Minibinder design against a bacterial kinase

The target is a bacterial kinase with the sequence: MPASELKTTTPVLYVFFGMIATGKSTLAQAWALHKKLRYYNSDLVRKQLAGINPTESRRQGIDAGIYSRDFSQQTYRALLERAEAGLQQGESVTLDASYQYKQDRAALRTLAKKLDCRVYFILCQCSEQEMKRRMDVRAQDPDAVSDGRWEIYLQQRKRFEPPDELAASELMVIDTQAPLEDLLKELDSKLP

The starting binder is: NDDDEKGYEFYLFDKGESDPFLYMELTKKQYKKLADSELLKKIQKYSSKQAKKAKKLIKEFLA

Predicted complex (target, then binder):
Amino acid sequence: MPASELKTTTPVLYVFFGMIATGKSTLAQAWALHKKLRYYNSDLVRKQLAGINPTESRRQGIDAGIYSRDFSQQTYRALLERAEAGLQQGESVTLDASYQYKQDRAALRTLAKKLDCRVYFILCQCSEQEMKRRMDVRAQDPDAVSDGRWEIYLQQRKRFEPPDELAASELMVIDTQAPLEDLLKELDSKLP
Amino acid sequence: NDDDEKGYEFYLFDKGESDPFLYMELTKKQYKKLADSELLKKIQKYSSKQAKKAKKLIKEFLA
Repeated sequence: MPASELKTTTPVLYVFFGMIATGKSTLAQAWALHKKLRYYNSDLVRKQLAGINPTESRRQGIDAGIYSRDFSQQTYRALLERAEAGLQQGESVTLDASYQYKQDRAALRTLAKKLDCRVYFILCQCSEQEMKRRMDVRAQDPDAVSDGRWEIYLQQRKRFEPPDELAASELMVIDTQAPLEDLLKELDSKLP
Repeated sequence: NDDDEKGYEFYLFDKGESDPFLYMELTKKQYKKLADSELLKKIQKYSSKQAKKAKKLIKEFLA
């Protein structure tokens, strides 16, 4: 069979994860666009599950309880289901969420093993100083209502489980403060 | 009909955000066309203040 007629039938699961305000979503979608892959964002999934308009403010979602522990469990289940559906169709999938708990990362590894697919976790980081700067812009106005990022950051800082359970072959750490073009080159050099 | 084919989700985010200011569900063909475009390079730099402009440009490009 000529190589030009072969299609890759082994899809890949890419998981961009990390704390809020790291810029992971911009990078994750840029990767998906670059590779022409399916892309799912947990914040949109939360809103979809709650019947909230996709571009409605984060504060309104918080008031509706979409970041509660119970609702987060529903969100991560939905992400797993979407990944499974895409992978079963032979399509690679990019997921974008905090994945702060080892249990949620383990569910993805179990799914990938079940489907005989490779999974790559991309931990997106930036300096704590930069994250605070991005979130503190509105805190300088004593009358401003928080847009919810600070609340989520505080929870994540307390709860984020370091990814020390992931194999070196499946974990990549990336500093998102670099230019997007350079980040995509780095991803291309290390991922299929 | 195109929406039935495997909704490819496209987003625009403010710098550092994971909560989109623009969301569009595209067909696979539309997604690939946008992914290969010079328009994408331009609109990826947009902020939420330009949401209506971005949506108009994308719709016209994919029409």

All structures here are computer models, and every effect on binding is predicted from them rather than measured.

Round 1. F10H+G16S sharply decreases predicted affinity. In the starting binder, F10 on the first strand rests against target L33, while G16 in the following loop only grazes target A21, G23 and R134. The variant has no reliable pose. A polar histidine may suit the leucine poorly, or serine may restrict a loop that needs glycine's flexibility, but the pair cannot be separated. The start remains the running best.

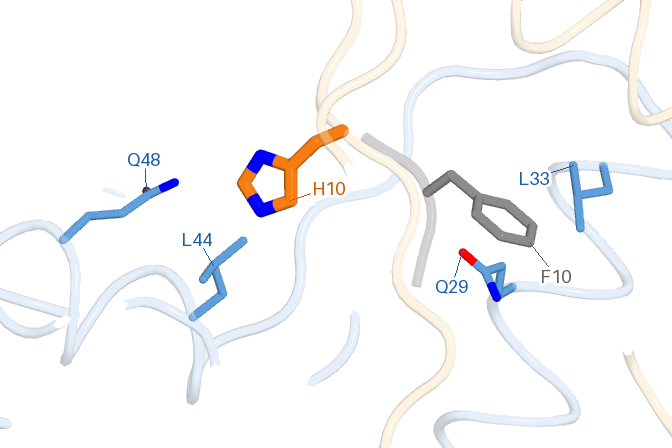
F10H laid onto the earlier pose near target Q29, L33, L44 and Q48, with the old side chain gray, the new one orange and target residues blue. Each close-up shows one of several predicted models, with close polar atoms joined by dashes; the description keeps to bonds found in a majority of the models.

Round 2. With Y8H, predicted affinity decreases steeply. Y8, on the binder's first strand, lies against target L37 and R38 and hydrogen-bonds to target E91. The variant docks differently, with H8 just brushing target Y67. Histidine lacks tyrosine's reach and hydroxyl, although these local contacts do not explain why the whole binder moves. The replacement is dropped.

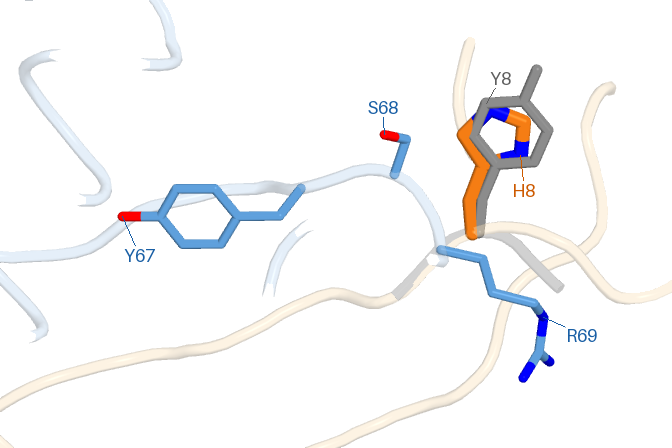
Y8H, with the old binder laid onto the variant's pose, near target Y67, S68 and R69.

Round 3. K15E+Q44M increases predicted affinity. The binder's loop residue K15 sits near the like-charged target R133, whereas E15 forms salt bridges with target R133 and R134 and lies along the latter, despite the nearby target E130. Binder D14 and E17 also gain salt bridges to target R138. On the binder's second helix, Q44 hardly reaches target L33, but M44 packs against target A30. Binder Y8 and E9 lose their packing on target L37 and Y40, respectively. Charge matching and added nonpolar contact are both plausible contributors, and the pair enters the running best together.

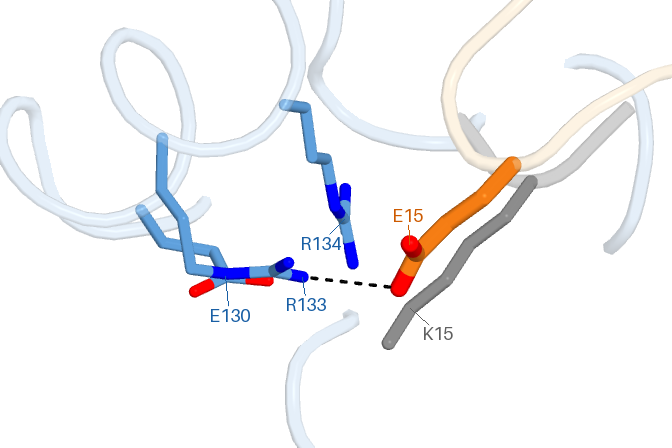
K15E beside target E130, R133 and R134.

Round 4. Predicted affinity decreases greatly with F10R+Y31L. Binder F10 contacts target Q29 and L33. Y31, on the binder's first helix, covers target L33 and K36 and hydrogen-bonds to the backbone of target L37. No dependable pose emerges for the variant. Arginine brings charge to a nonpolar contact and leucine cannot make the hydrogen bond, so either could be responsible. Neither is kept.

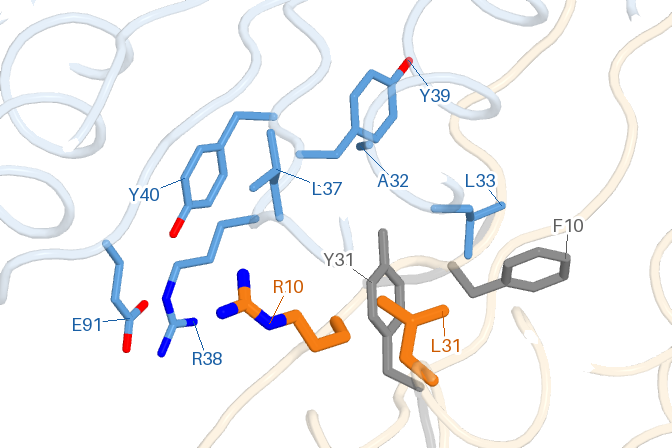
Y31L and F10R laid onto the earlier pose near target L33, L37, R38 and E91.

Round 5. Y8A decreases predicted affinity. In the running best, binder Y8 leans on target R38, while alanine makes no lasting contact. Binder G7 also loses its backbone hydrogen bond to R38, binder Y31 loses its hold on target K36 and L37, and binder K6 ends up near the like-charged R38. Together with Y8H, this suggests that the full tyrosine helps seat this edge of the interface, and Y8 stays.

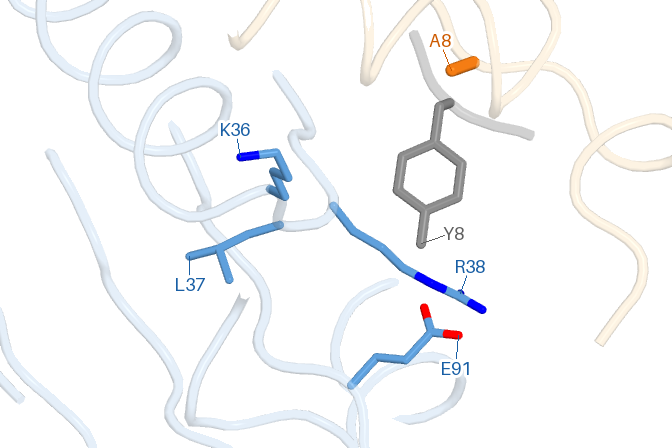
Y8A near target K36, L37, R38 and E91.

Round 6. Y23E brings a large decrease in predicted affinity. Y23, on the binder's second strand, packs against target P54. The variant adopts another pose, in which E23 touches target I152. An aromatic face is a good partner for a proline ring, and a charged glutamate probably cannot fill that role. The running best keeps Y23.

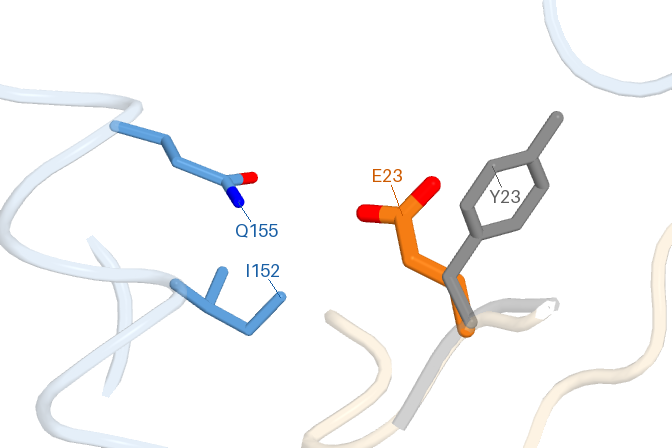
Y23E, with the old binder laid onto the variant's pose, near target I152 and Q155.

Round 7. K32Q leaves predicted affinity about the same. At this position on the binder's first helix, lysine and glutamine both rest against target K36. Removing the positive charge beside that lysine apparently achieves little by itself, and the replacement is not carried forward.

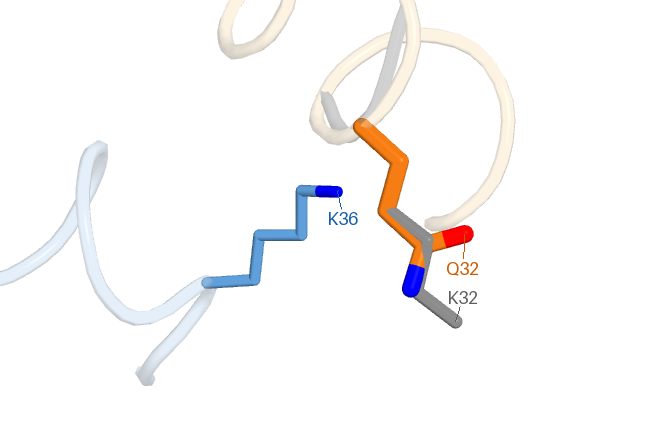
K32Q beside target K36.

Round 8. Predicted affinity decreases with S18E+D36E. The binder's loop residue S18 hydrogen-bonds to target K24 and S25 and, through its backbone, to target N41. E18 gives these up to contact target I20 and A21 and form salt bridges with target R58 and R149. Binder G16 gains a backbone hydrogen bond to R149, but binder F13, D14 and E15 lose contacts with target Y39, R138 and R134, respectively. On the first helix, binder E36 retains the salt bridge that D36 makes with target K36. The longer residue at 18 therefore looks the likelier cause, though it is not isolated. Both are discarded.

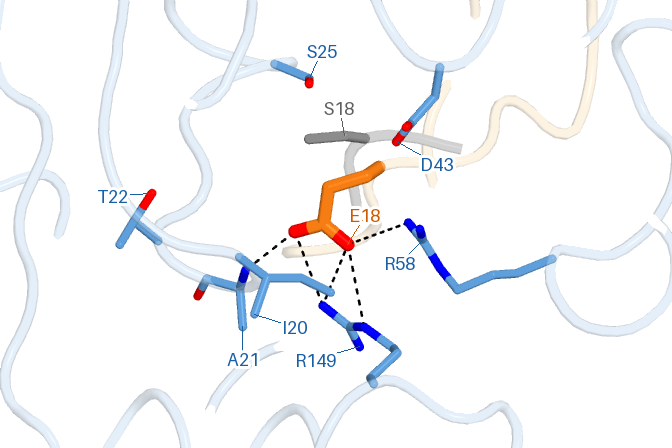
S18E among target I20, A21, S25, R58 and R149.

Round 9. For L22Y+M44E, predicted affinity decreases sharply. L22, on the binder's second strand, makes only glancing contact with target T55, and binder M44 packs against target A30. The variant cannot be placed with confidence. Glutamate may be a poor match for the nonpolar alanine, or the bulkier tyrosine may disturb the strand. The running best is unchanged.

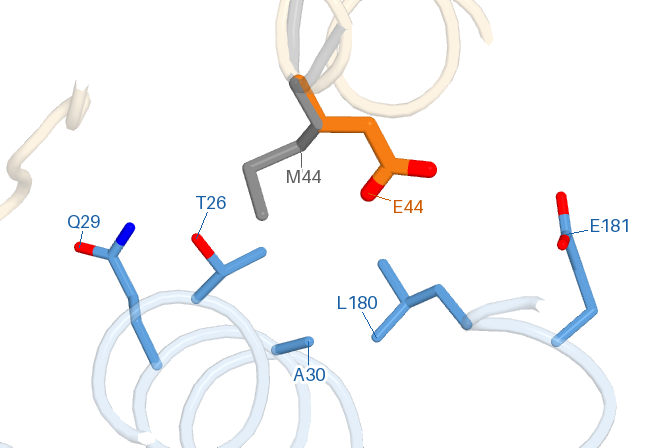
M44E laid onto the earlier pose near target T26, Q29, A30, L180 and E181.

Round 10. D14S+G16I decreases predicted affinity. In the binder's loop, the salt bridge from D14 to target R138 becomes a hydrogen bond from S14. G16 scarcely touches the target, whereas I16 presses against target R134, R138 and R149. Binder S18 and D19 gain polar contacts with target D43 and R149, respectively, but binder E17 loses its salt bridge to target R58 and its packing on R149. The lost charge, the added bulk or both may outweigh the new contacts, and the pair is set aside.

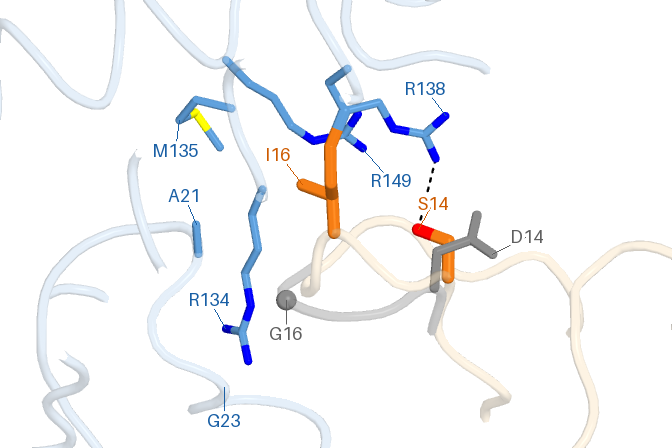
G16I and D14S near target A21, G23, R134, R138 and R149.

Round 11. With F13N, predicted affinity decreases heavily. F13, on the binder's first strand, fits against target S25, Q29 and Y39, and the asparagine variant has no trustworthy pose. Although these neighbours carry polar groups, they seem to need a broad ring across them, which a small amide cannot supply. F13 is retained.

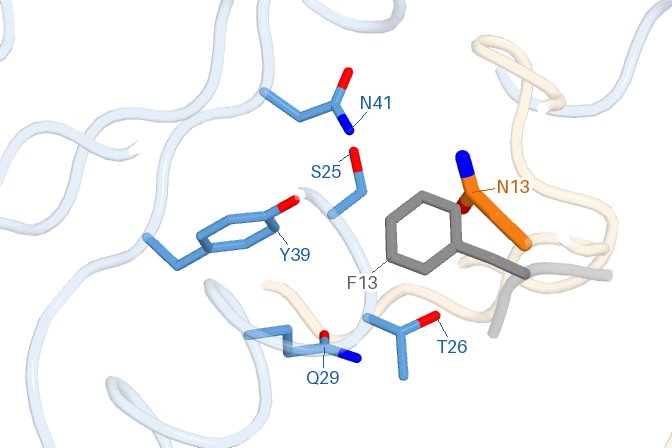
F13N laid onto the earlier pose near target S25, Q29 and Y39.

Round 12. D36Y causes a steep decrease in predicted affinity. It removes the salt bridge between the binder's first helix and target K36, and no convincing pose remains. Both aspartate and glutamate can make that bridge, so the charge probably matters, although tyrosine's bulk could also interfere. Binder D36 stays.

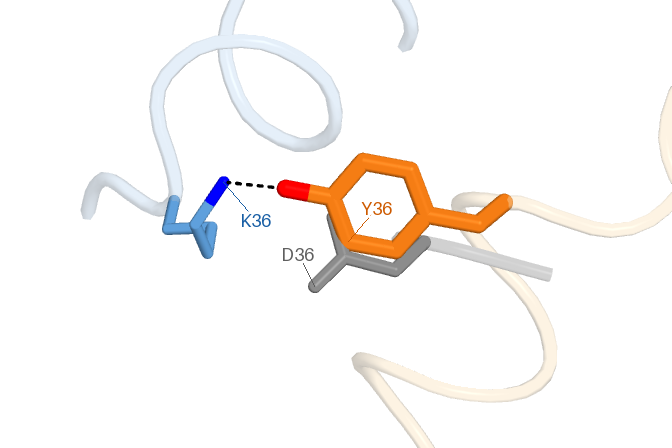
D36Y beside target K36.

Round 13. Predicted affinity increases with K32D. Like the lysine before it, binder D32 rests against target K36, and no salt bridge appears. Elsewhere, binder Y8 and E9 recover their packing on target L37 and Y40. Since neutral glutamine makes no appreciable difference here, the gain may come from a looser attraction between the acid and K36, or from better seating of the first strand. K32D joins the running best.

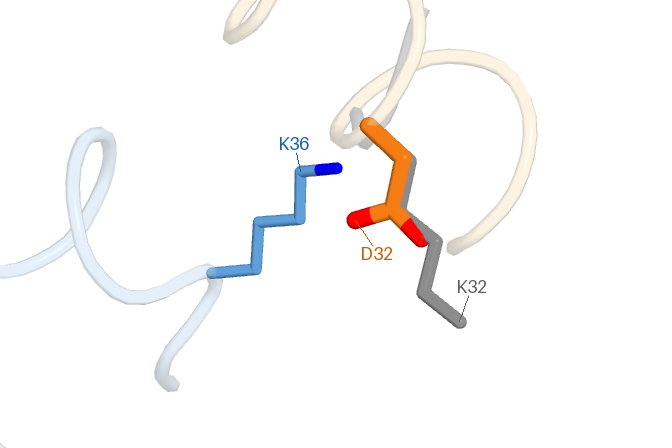
K32D beside target K36.

Round 14. S18D leaves predicted affinity essentially unchanged. Unlike glutamate in round 8, aspartate stays in the site occupied by binder S18, preserving the hydrogen bonds to target S25 and N41 and forming a salt bridge with target K24. It also comes close to target D96, and that repulsion may cancel the benefit. The running best keeps serine.

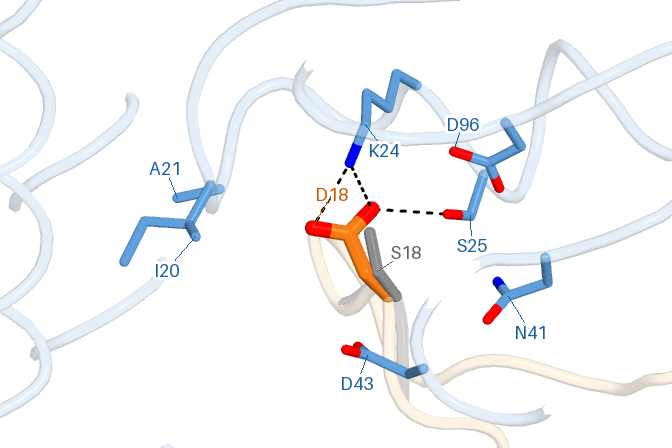
S18D among target K24, S25, N41, D43 and D96.

Round 15. Y11N increases predicted affinity. Y11, on the binder's first strand, packs against target Q29, Y39, N41 and L44, with a backbone hydrogen bond to Q29. N11 keeps that bond and the Y39 contact, gives up the other packing and adds a side-chain hydrogen bond to Q29. Binder E9 also gains a hydrogen bond to target Q48. A well-placed amide seems to be worth more here than a large ring, and the replacement is kept.

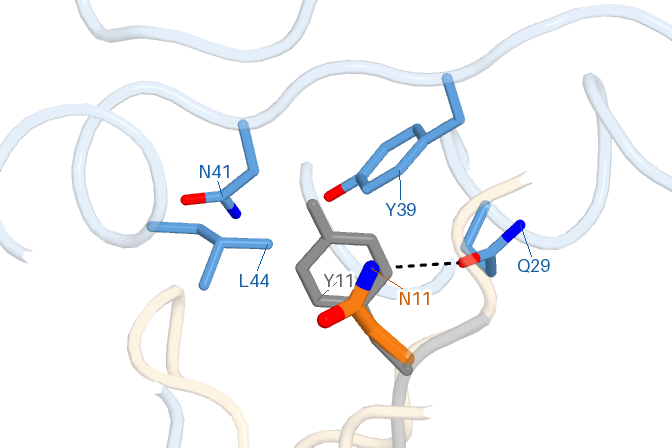
Y11N among target Q29, Y39, N41 and L44.

The best design overall carries Y11N+K15E+K32D+Q44M, with a confidently modelled interface and a large increase in predicted affinity over the start. Its sequence is: NDDDEKGYEFNLFDEGESDPFLYMELTKKQYDKLADSELLKKIMKYSSKQAKKAKKLIKEFLA

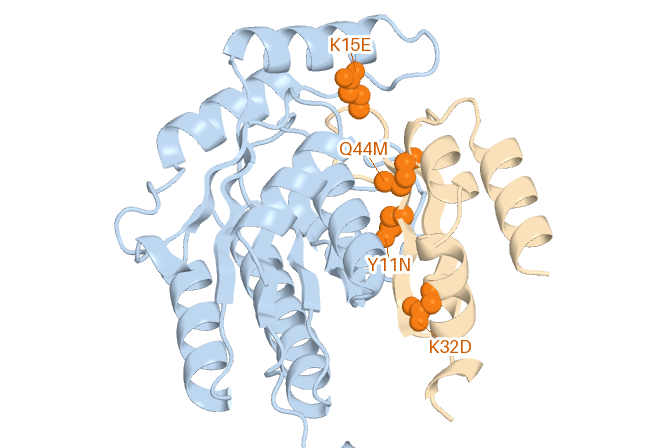
The final complex, with the target pale blue, the binder pale orange and the side chains that differ from the start shown as orange spheres.

On this target, the predictions favor aromatic side chains at binder positions 8, 13 and 23: Y8 against target L37 and R38, F13 against target S25 and Y39, and Y23 against target L44 and P54. Binder F10 and Y31 around target L33, and binder M44 against target A30 and L180, also look worth keeping, though they are only tested in pairs. Binder position 11 does better with asparagine, which hydrogen-bonds to target Q29.

The models also favor acidic residues facing the target's basic ones. Binder D14, E15, E17 and D19 meet target R138, R133 with R134, R149 and K47, respectively, while binder D32 and D36 face target K36. A short polar side chain, serine or aspartate, suits binder position 18. Glycine is the safest choice at binder position 16, where the final backbone hydrogen-bonds to that of target A21.

The predictions argue against shrinking the rings at binder positions 8, 13 and 23 or making them polar, and against trading the acid at binder position 36 for a bulky neutral residue. Less certainly, they discourage larger side chains at binder positions 16 and 18, where new contacts come with losses elsewhere in the loop.